Designing a nanobody against a RelE/StbE toxin

The target is a RelE/StbE replicon stabilization toxin from Archaeoglobaceae.

Target sequence: MSFKVELSERAVKDLKKFGKKDLERVFKTIEKLDDPFSLDIKKIKGNIYRVKAGRKIRLIIEIDFKEMTVLVARIDWRDRVYDRL

Starting nanobody, numbered sequentially along the chain: QVQLQESGGGLVQPGGSLRLSCAASGFDFKGYGMSWVRQAPGEGREWVSYISKSGRIVYYADSVKGRFTIARDNVKNTLYLLMDSLKSDDTAVYYCARVPPESVSFLELEGLDVWGQGTQVTVSS

Folding the sequences together gives this model.
Amino acid sequence: MSFKVELSERAVKDLKKFGKKDLERVFKTIEKLDDPFSLDIKKIKGNIYRVKAGRKIRLIIEIDFKEMTVLVARIDWRDRVYDRL
Amino acid sequence: QVQLQESGGGLVQPGGSLRLSCAASGFDFKGYGMSWVRQAPGEGREWVSYISKSGRIVYYADSVKGRFTIARDNVKNTLYLLMDSLKSDDTAVYYCARVPPESVSFLELEGLDVWGQGTQVTVSS
């Protein structure tokens, strides 16, 4: 049983800040979000989690266990990803 | 030759549904992400939805989220847009478009390299 993965409009805009190598790492991580608990994941609050995409990049995701979906809400550098949550 | 051909447009009443199809030929369809883009009369093009080559990752514009569903069939080389709960604001020509491989510019209209000719969707009471 696997999750559908959806990108939010904000996450799509967030991707513009990254260069090619970083984007490849981010997309490899996003591809694995159909099994989000196989990743380096940490619960933040409620259904909101943080996933590491390498050393410097973090994804903020929302997991809907009823609909079996992962929404990628934000993507940013680890020092910036919690700004404006 | 690389081609995309949309079909399934038409006239529907508000609240109705349509299923758009996009037949791909002349390239390895399963190797590319795909998008739907629409253009209303007298307006610019609006990016509606995206689906990755594997079908695992999707995106929807906020204006259609919850009402539209993107899908693909990599055996039949066909992209779909299932449109439910249609509103007059959805009236537009709908285009399918190809995202270059390993590109993250799928988020911008300028990053789409092959376009179909479009199919008209009209939502009118």
């Amino acid at each position: 049983m696997s999750f559908k993965v959806e990108l939010s409009e904000r996450a799509v805009k967030d991707l513009k800040k990254f260069g090619k190598k970083d984007l490849e790492r981010v997309f490899k991580t996003i591809e694995k979000l159909d099994d989000p608990f196989s990743l380096d994941i940490k619960k933040i609050k409620g259904n909101i989690y943080r996933v590491k995409a390498g050393r410097k990049i973090r994804l903020i995701i929302e997991i809907d266990f009823k609909e079996m979906t992962v929404l990628v809400a934000r993507i940013d550098w680890r020092d910036r990803v919690y700004d404006r949550l | 030759q690389v081609q995309l051909q949309e079909s399934g447009g038409g006239l529907v009443q508000p609240g109705g549904s349509l299923r758009l199809s996009c037949a791909a030929s002349g390239f390895d369809f399963k190797g590319y992400g795909m998008s739907w883009v629409r253009q209303a009369p007298g307006e610019g093009r609006e990016w509606v939805s995206y689906i990755s080559k594997s079908g695992r990752i999707v995106y929807y514009a906020d204006s259609v989220k919850g009402r539209f569903t993107i899908a693909r069939d990599n055996v039949k080389n066909t992209l779909y847009l299932l449109m439910d709960s249609l509103k007059s604001d959805d009236t537009a020509v709908y285009y399918c478009a190809r995202v270059p491989p390993e590109s993250v510019s799928f988020l911008e209209l300028e990053g789409l390299d092959v376009w179909g000719q479009g199919t008209q969707v009209t939502v009118s009471s």

All structures and binding effects described here are computed predictions, and none has been measured.

The first candidate makes the replacement R56K in the binder's CDR2, and the predicted effect is positive. Both residues form a backbone hydrogen bond with target V5 and a salt bridge with target D34, but lysine also rests against D34. The shorter side chain may fit more closely while keeping the charge pair. This becomes the working design.

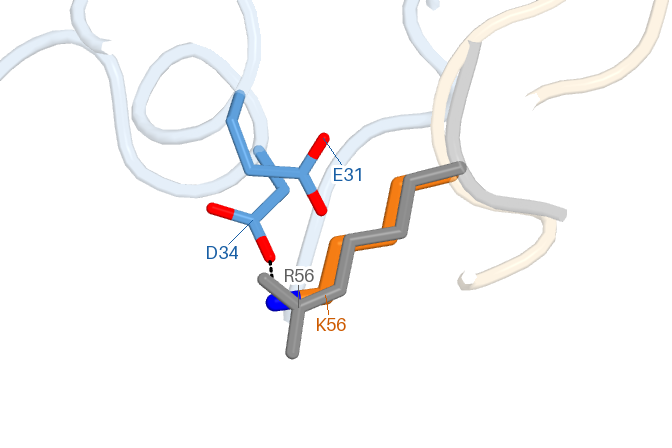
R56K near target E31 and D34, with the old side chain gray, the new one orange and target residues blue. The close-ups each come from a single predicted structure, whose polar contacts are dashed; the description keeps to bonds found in a majority of the models.

Next come G33D in CDR1 and L107F in CDR3, with a positive predicted effect. Binder position 33 has no lasting contact with the target either way. At 107, leucine touches target V12, while phenylalanine reaches both V12 and L15. The ring plausibly covers this hydrophobic helix surface better, though neither replacement is tested alone. Both are kept.

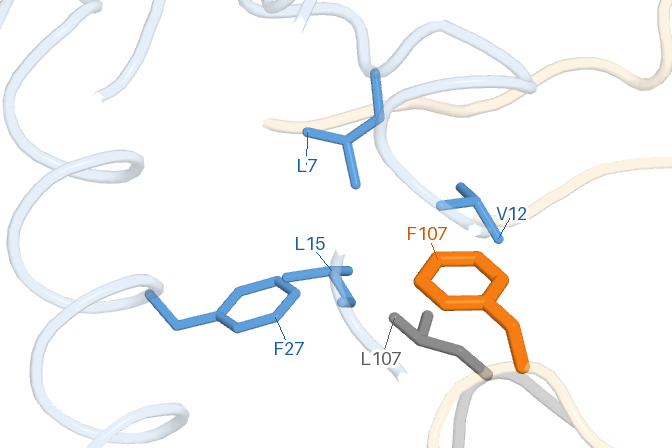
L107F with target L7, V12, L15 and F27.

K56R returns arginine to CDR2, and the predicted effect is negative. The bond to target V5 and the salt bridge to target D34 survive, but the close packing against D34 goes, suggesting that fit matters as well as charge. The working design keeps K56.

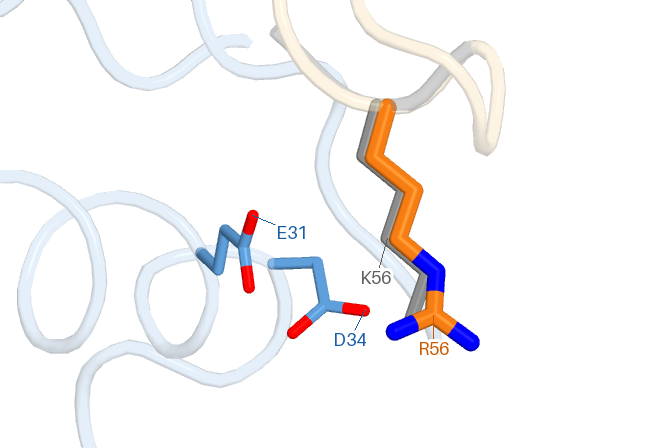
K56R beside target E31 and D34.

For S105N and F106P, neighbors in CDR3, the predicted effect is positive. Asparagine meets target L15, where serine had no regular partner, and proline maintains the contact that phenylalanine made with target F27. The added contact may help, or proline may restrain the loop in a useful shape. Both enter the working design.

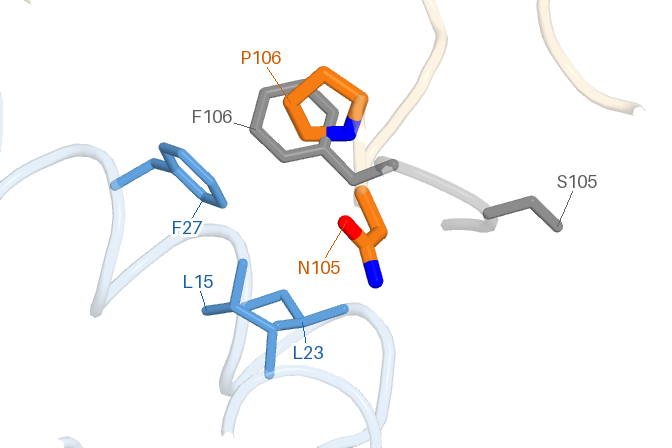
S105N and F106P with target L15, L23 and F27.

Pairing Y59S in CDR2 with F107Y in CDR3 has a negative predicted effect. Binder Y59 lies across target L7, S8, E9 and V12, whereas serine reaches only L7. Tyrosine at 107 keeps target L7, V12 and L15 but loses F27, which F107 touches in the working design. Binder G55 also loses a hydrogen bond to target K4, and binder I57 parts from target L7. Removing one ring and making the other more polar could each be costly, and neither change is kept.

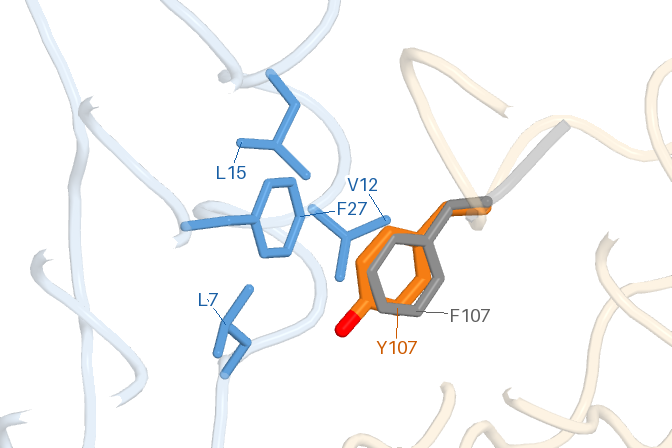
F107Y among target L7, V12, L15 and F27.

N105S and F107L restore two starting residues in CDR3, and the predicted effect is negative. Serine gives up target L15, and leucine holds target V12 and L15 but not L7 or F27. Other contacts rearrange, including a new hydrogen bond from binder S54 to target E31, apparently without making up for the reduced packing. The working design stands.

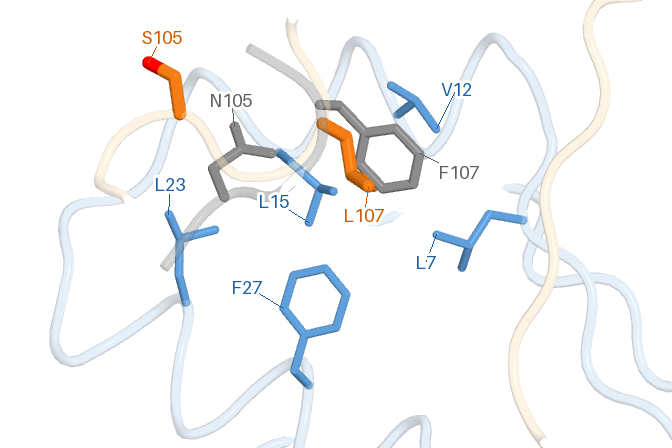
N105S and F107L near target L7, V12, L15, L23 and F27.

With G55W in CDR2 and V104Q in CDR3, the predicted effect is negative. Glycine's backbone hydrogen bond to target K4 disappears, and tryptophan finds no partner in exchange. Valine touches target K20 and L23, but the more polar glutamine keeps only K20, and binder N105 comes away from target L15. Either site could be responsible, and the candidate is dropped.

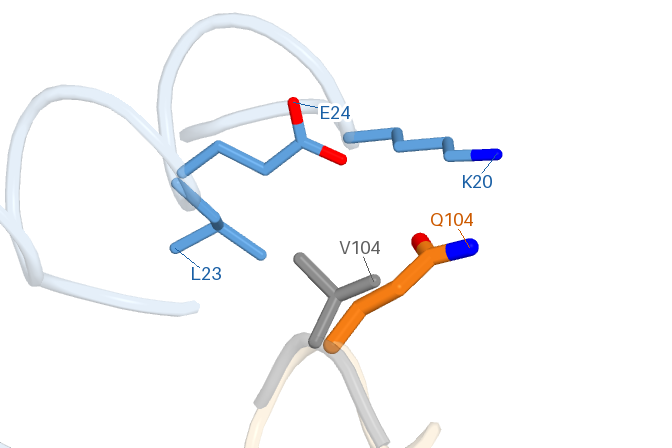
V104Q beside target K20, L23 and E24.

Another candidate combines I57E in CDR2 with P106W in CDR3. Its predicted effect is strongly negative. In the working design, I57 sits against target V5, L7, I30 and E31, and P106 against target F27. The candidate cannot be placed reliably on the target, so its contacts are unknown. A carboxylate among hydrophobic residues and beside E31 is a plausible cause, as is the extra bulk at 106. Both are discarded.

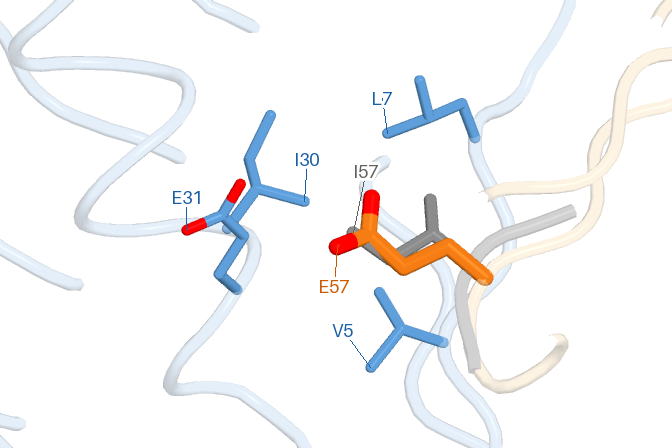
I57E laid onto the working design's pose, with target V5, L7, I30 and E31.

The CDR3 replacements V104D and P106A have a strongly negative predicted effect. Aspartate loses valine's contacts with target K20 and L23, alanine loses proline's with target F27, and binder N105 leaves target L15. Among other shifts, binder E108 gains a salt bridge to target K16, but new polar contacts seem a poor substitute for the loop's nonpolar packing. V104 and P106 stay.

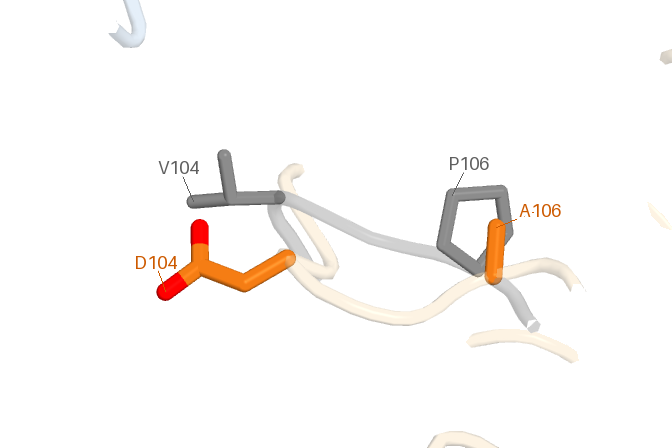
V104D and P106A, with the earlier binder laid onto the new pose.

When V58L in CDR2 accompanies V104Q in CDR3, the predicted effect is negative. Leucine preserves the backbone hydrogen bonds with target V5 and L7, but its packing moves from target E6 to K4, and binder I57 loses target V5. Glutamine again lacks target L23, and binder N105 again loses target L15. That repetition casts suspicion on V104Q without isolating it. Neither replacement is adopted.

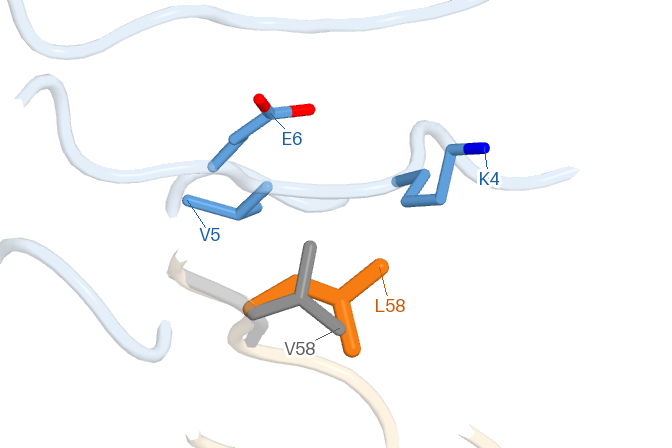
V58L alongside target K4, V5 and E6.

L109F and G111A, both in CDR3, give a positive predicted effect. Neither position engages the target consistently before or after, so the contacts do not explain the gain. An influence on the loop's shape or stiffness is possible. Both join the working design.

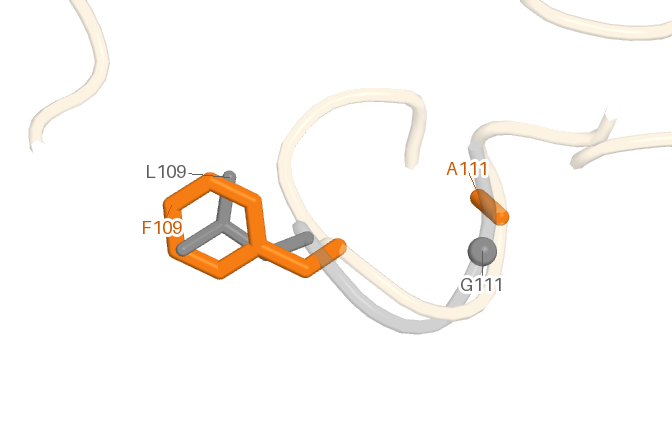
L109F and G111A, with no target residue near enough to draw.

For K30S in CDR1 with E102D in CDR3, the predicted effect is roughly neutral. Old and new residues alike lack persistent contacts with the target, which is consistent with so little change. The working design stays as it is.

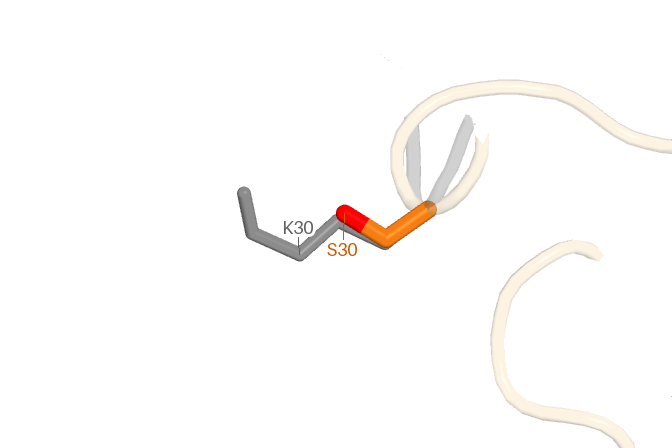
K30S, with no target residue near enough to draw.

D28T in CDR1 together with K56R in CDR2 has an essentially neutral predicted effect. Binder position 28 stays off the interface. Arginine again keeps the bonds to target V5 and D34 while losing the packing against D34. The contacts do not show why K56R was unfavorable earlier yet is tolerated here, so lysine's advantage may depend on context. The pair is not carried forward.

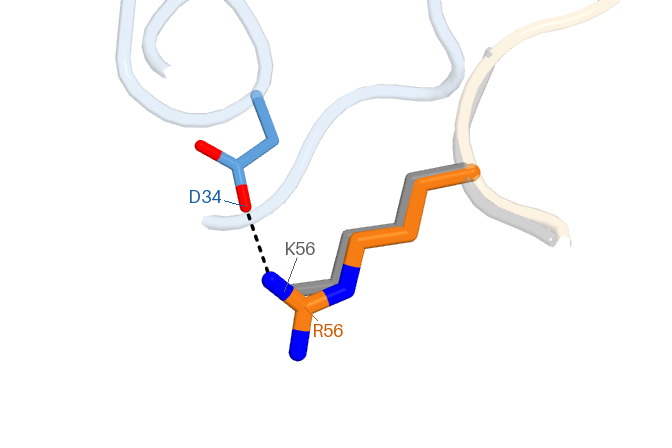
K56R next to target D34.

The adjacent CDR2 replacements V58I and Y59W produce a strongly negative predicted effect. Isoleucine retains valine's contacts and adds target K4. Tryptophan keeps target L7, E9 and V12 but loses S8, and binder I57 loses target V5. These modest changes hardly explain so large a penalty, although bigger side chains may sit awkwardly along the target's strand. The candidate is set aside.

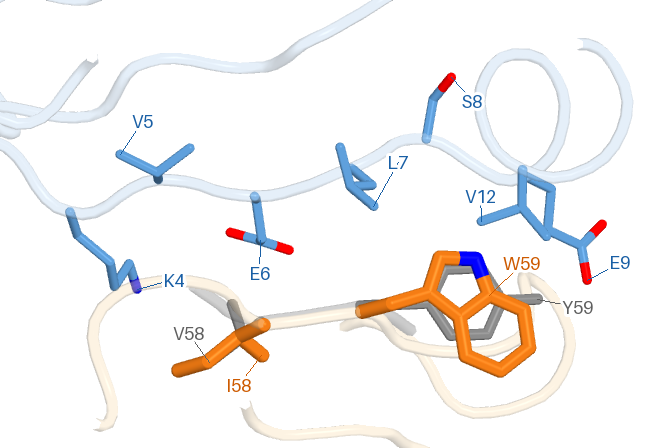
V58I and Y59W with target K4 through E9 and V12.

Combining I57F in CDR2 with F107L in CDR3 makes the predicted effect strongly negative. No dependable binding arrangement emerges, so new contacts cannot be assigned. A rigid ring may not fit where isoleucine meets target V5, L7, I30 and E31, and leucine may cover target L7, V12 and L15 less fully than phenylalanine. I57 and F107 are retained.

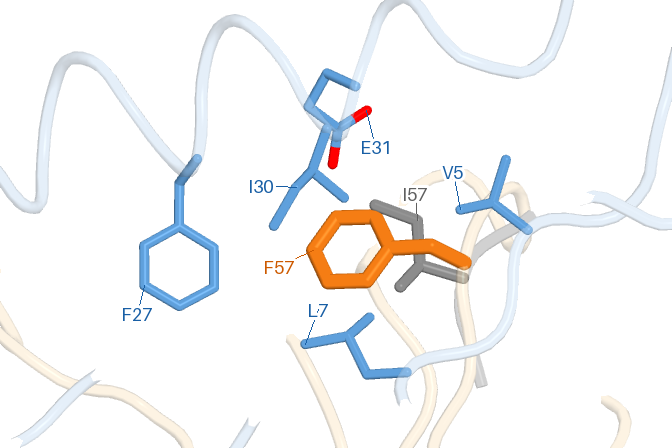
I57F among target V5, L7, F27, I30 and E31.

The predicted effect of V104G and P106V in CDR3 is negative. Glycine has no side chain to offer target K20 and L23, and valine at 106 does not take over proline's contact with target F27. Binder N105 also loses target L15, and framework Y60 loses target E6. A more flexible loop may settle less well against the helices. The working design is unchanged.

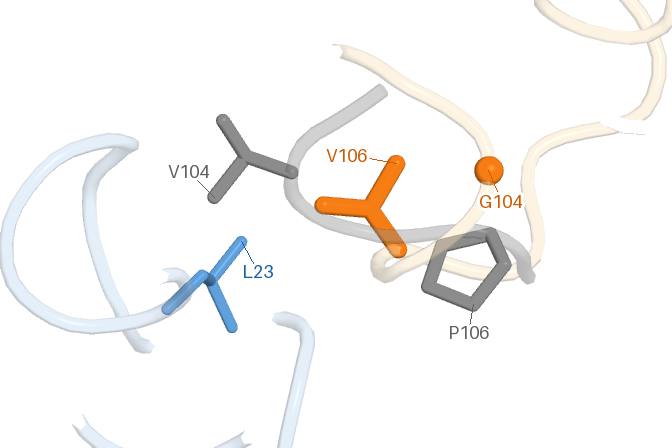
V104G and P106V near target L23, with the earlier binder laid onto the new pose.

I57W in CDR2 is paired with V104E in CDR3, and the predicted effect is strongly negative. The modelled complex is too uncertain to read contacts from. Tryptophan may crowd isoleucine's site by target V5 and I30, while glutamate puts a charge where valine met target L23. Neither is kept.

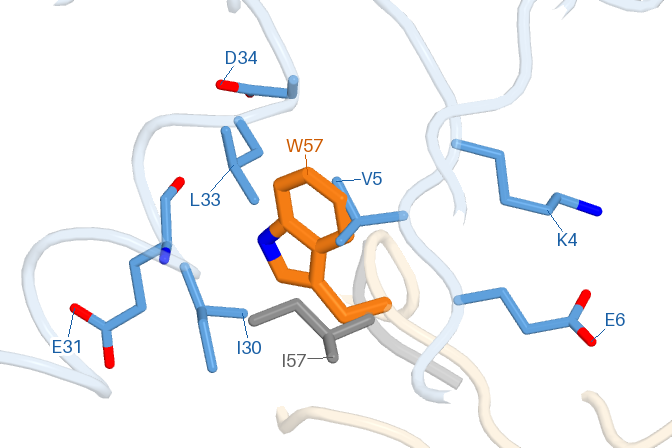
I57W laid onto the working design's pose, near target residues including V5, I30, E31 and D34.

Y59I, a single replacement in CDR2, has a strongly negative predicted effect. Tyrosine spans target L7, S8, E9 and V12, and with isoleucine the binder has no trustworthy placement. Together with the serine and tryptophan candidates, this suggests that the site needs tyrosine's particular size and shape more than hydrophobicity alone. Y59 stays.

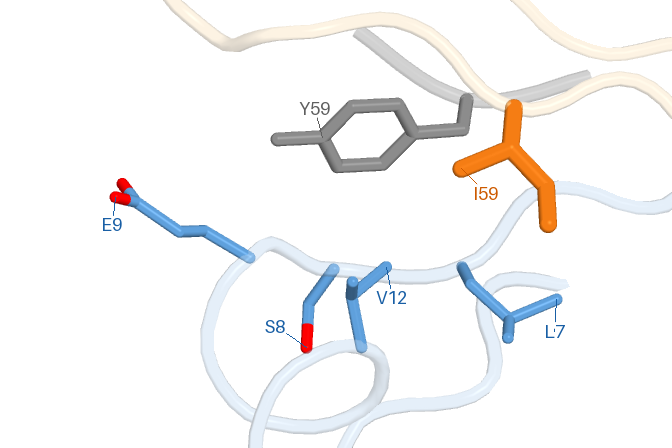
Y59I with target L7, S8, E9 and V12.

The best design overall carries G33D, R56K, S105N, F106P, L107F, L109F and G111A. Their combined predicted effect relative to the start is strongly positive, and the interface is modelled with confidence.

Final sequence: QVQLQESGGGLVQPGGSLRLSCAASGFDFKGYDMSWVRQAPGEGREWVSYISKSGKIVYYADSVKGRFTIARDNVKNTLYLLMDSLKSDDTAVYYCARVPPESVNPFEFEALDVWGQGTQVTVSS

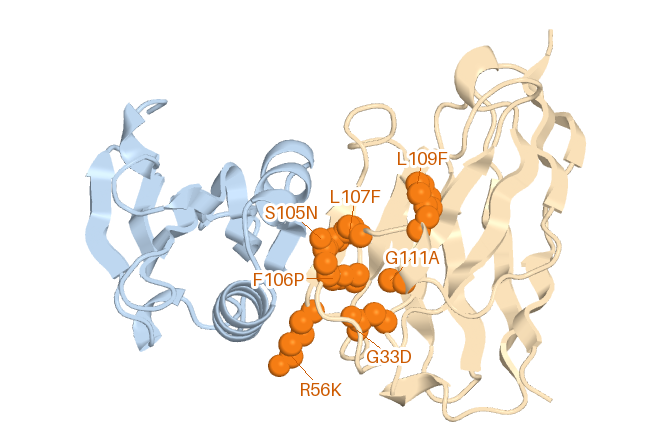
The final complex, with the target pale blue, the binder pale orange and side chains that differ from the start as orange spheres.

The predictions favor a binder that pairs CDR2 with the target's strand, through backbone hydrogen bonds from positions 56 and 58 to target V5 and L7. They favor a positive residue at 56 facing target D34, with lysine at least as good as arginine, followed by a compact hydrophobic I57, a small V58 and tyrosine at 59. In the binder's framework, Y60 and K65 meet target E6 and D62 meets target E9, though no candidate tests them.

Against the target's helices, the predictions favor a mostly nonpolar CDR3 surface: V104 on target K20 and L23, N105 on target L15, P106 on target F27, and F107 across target L7, V12 and L15. Binder F109 and A111 are favored as a pair despite lying outside the interface. The changes to avoid, judging mostly from paired replacements, are charge or aromatic bulk at 57, larger residues at 58, polar residues or glycine at 104, and giving up Y59, P106 or F107.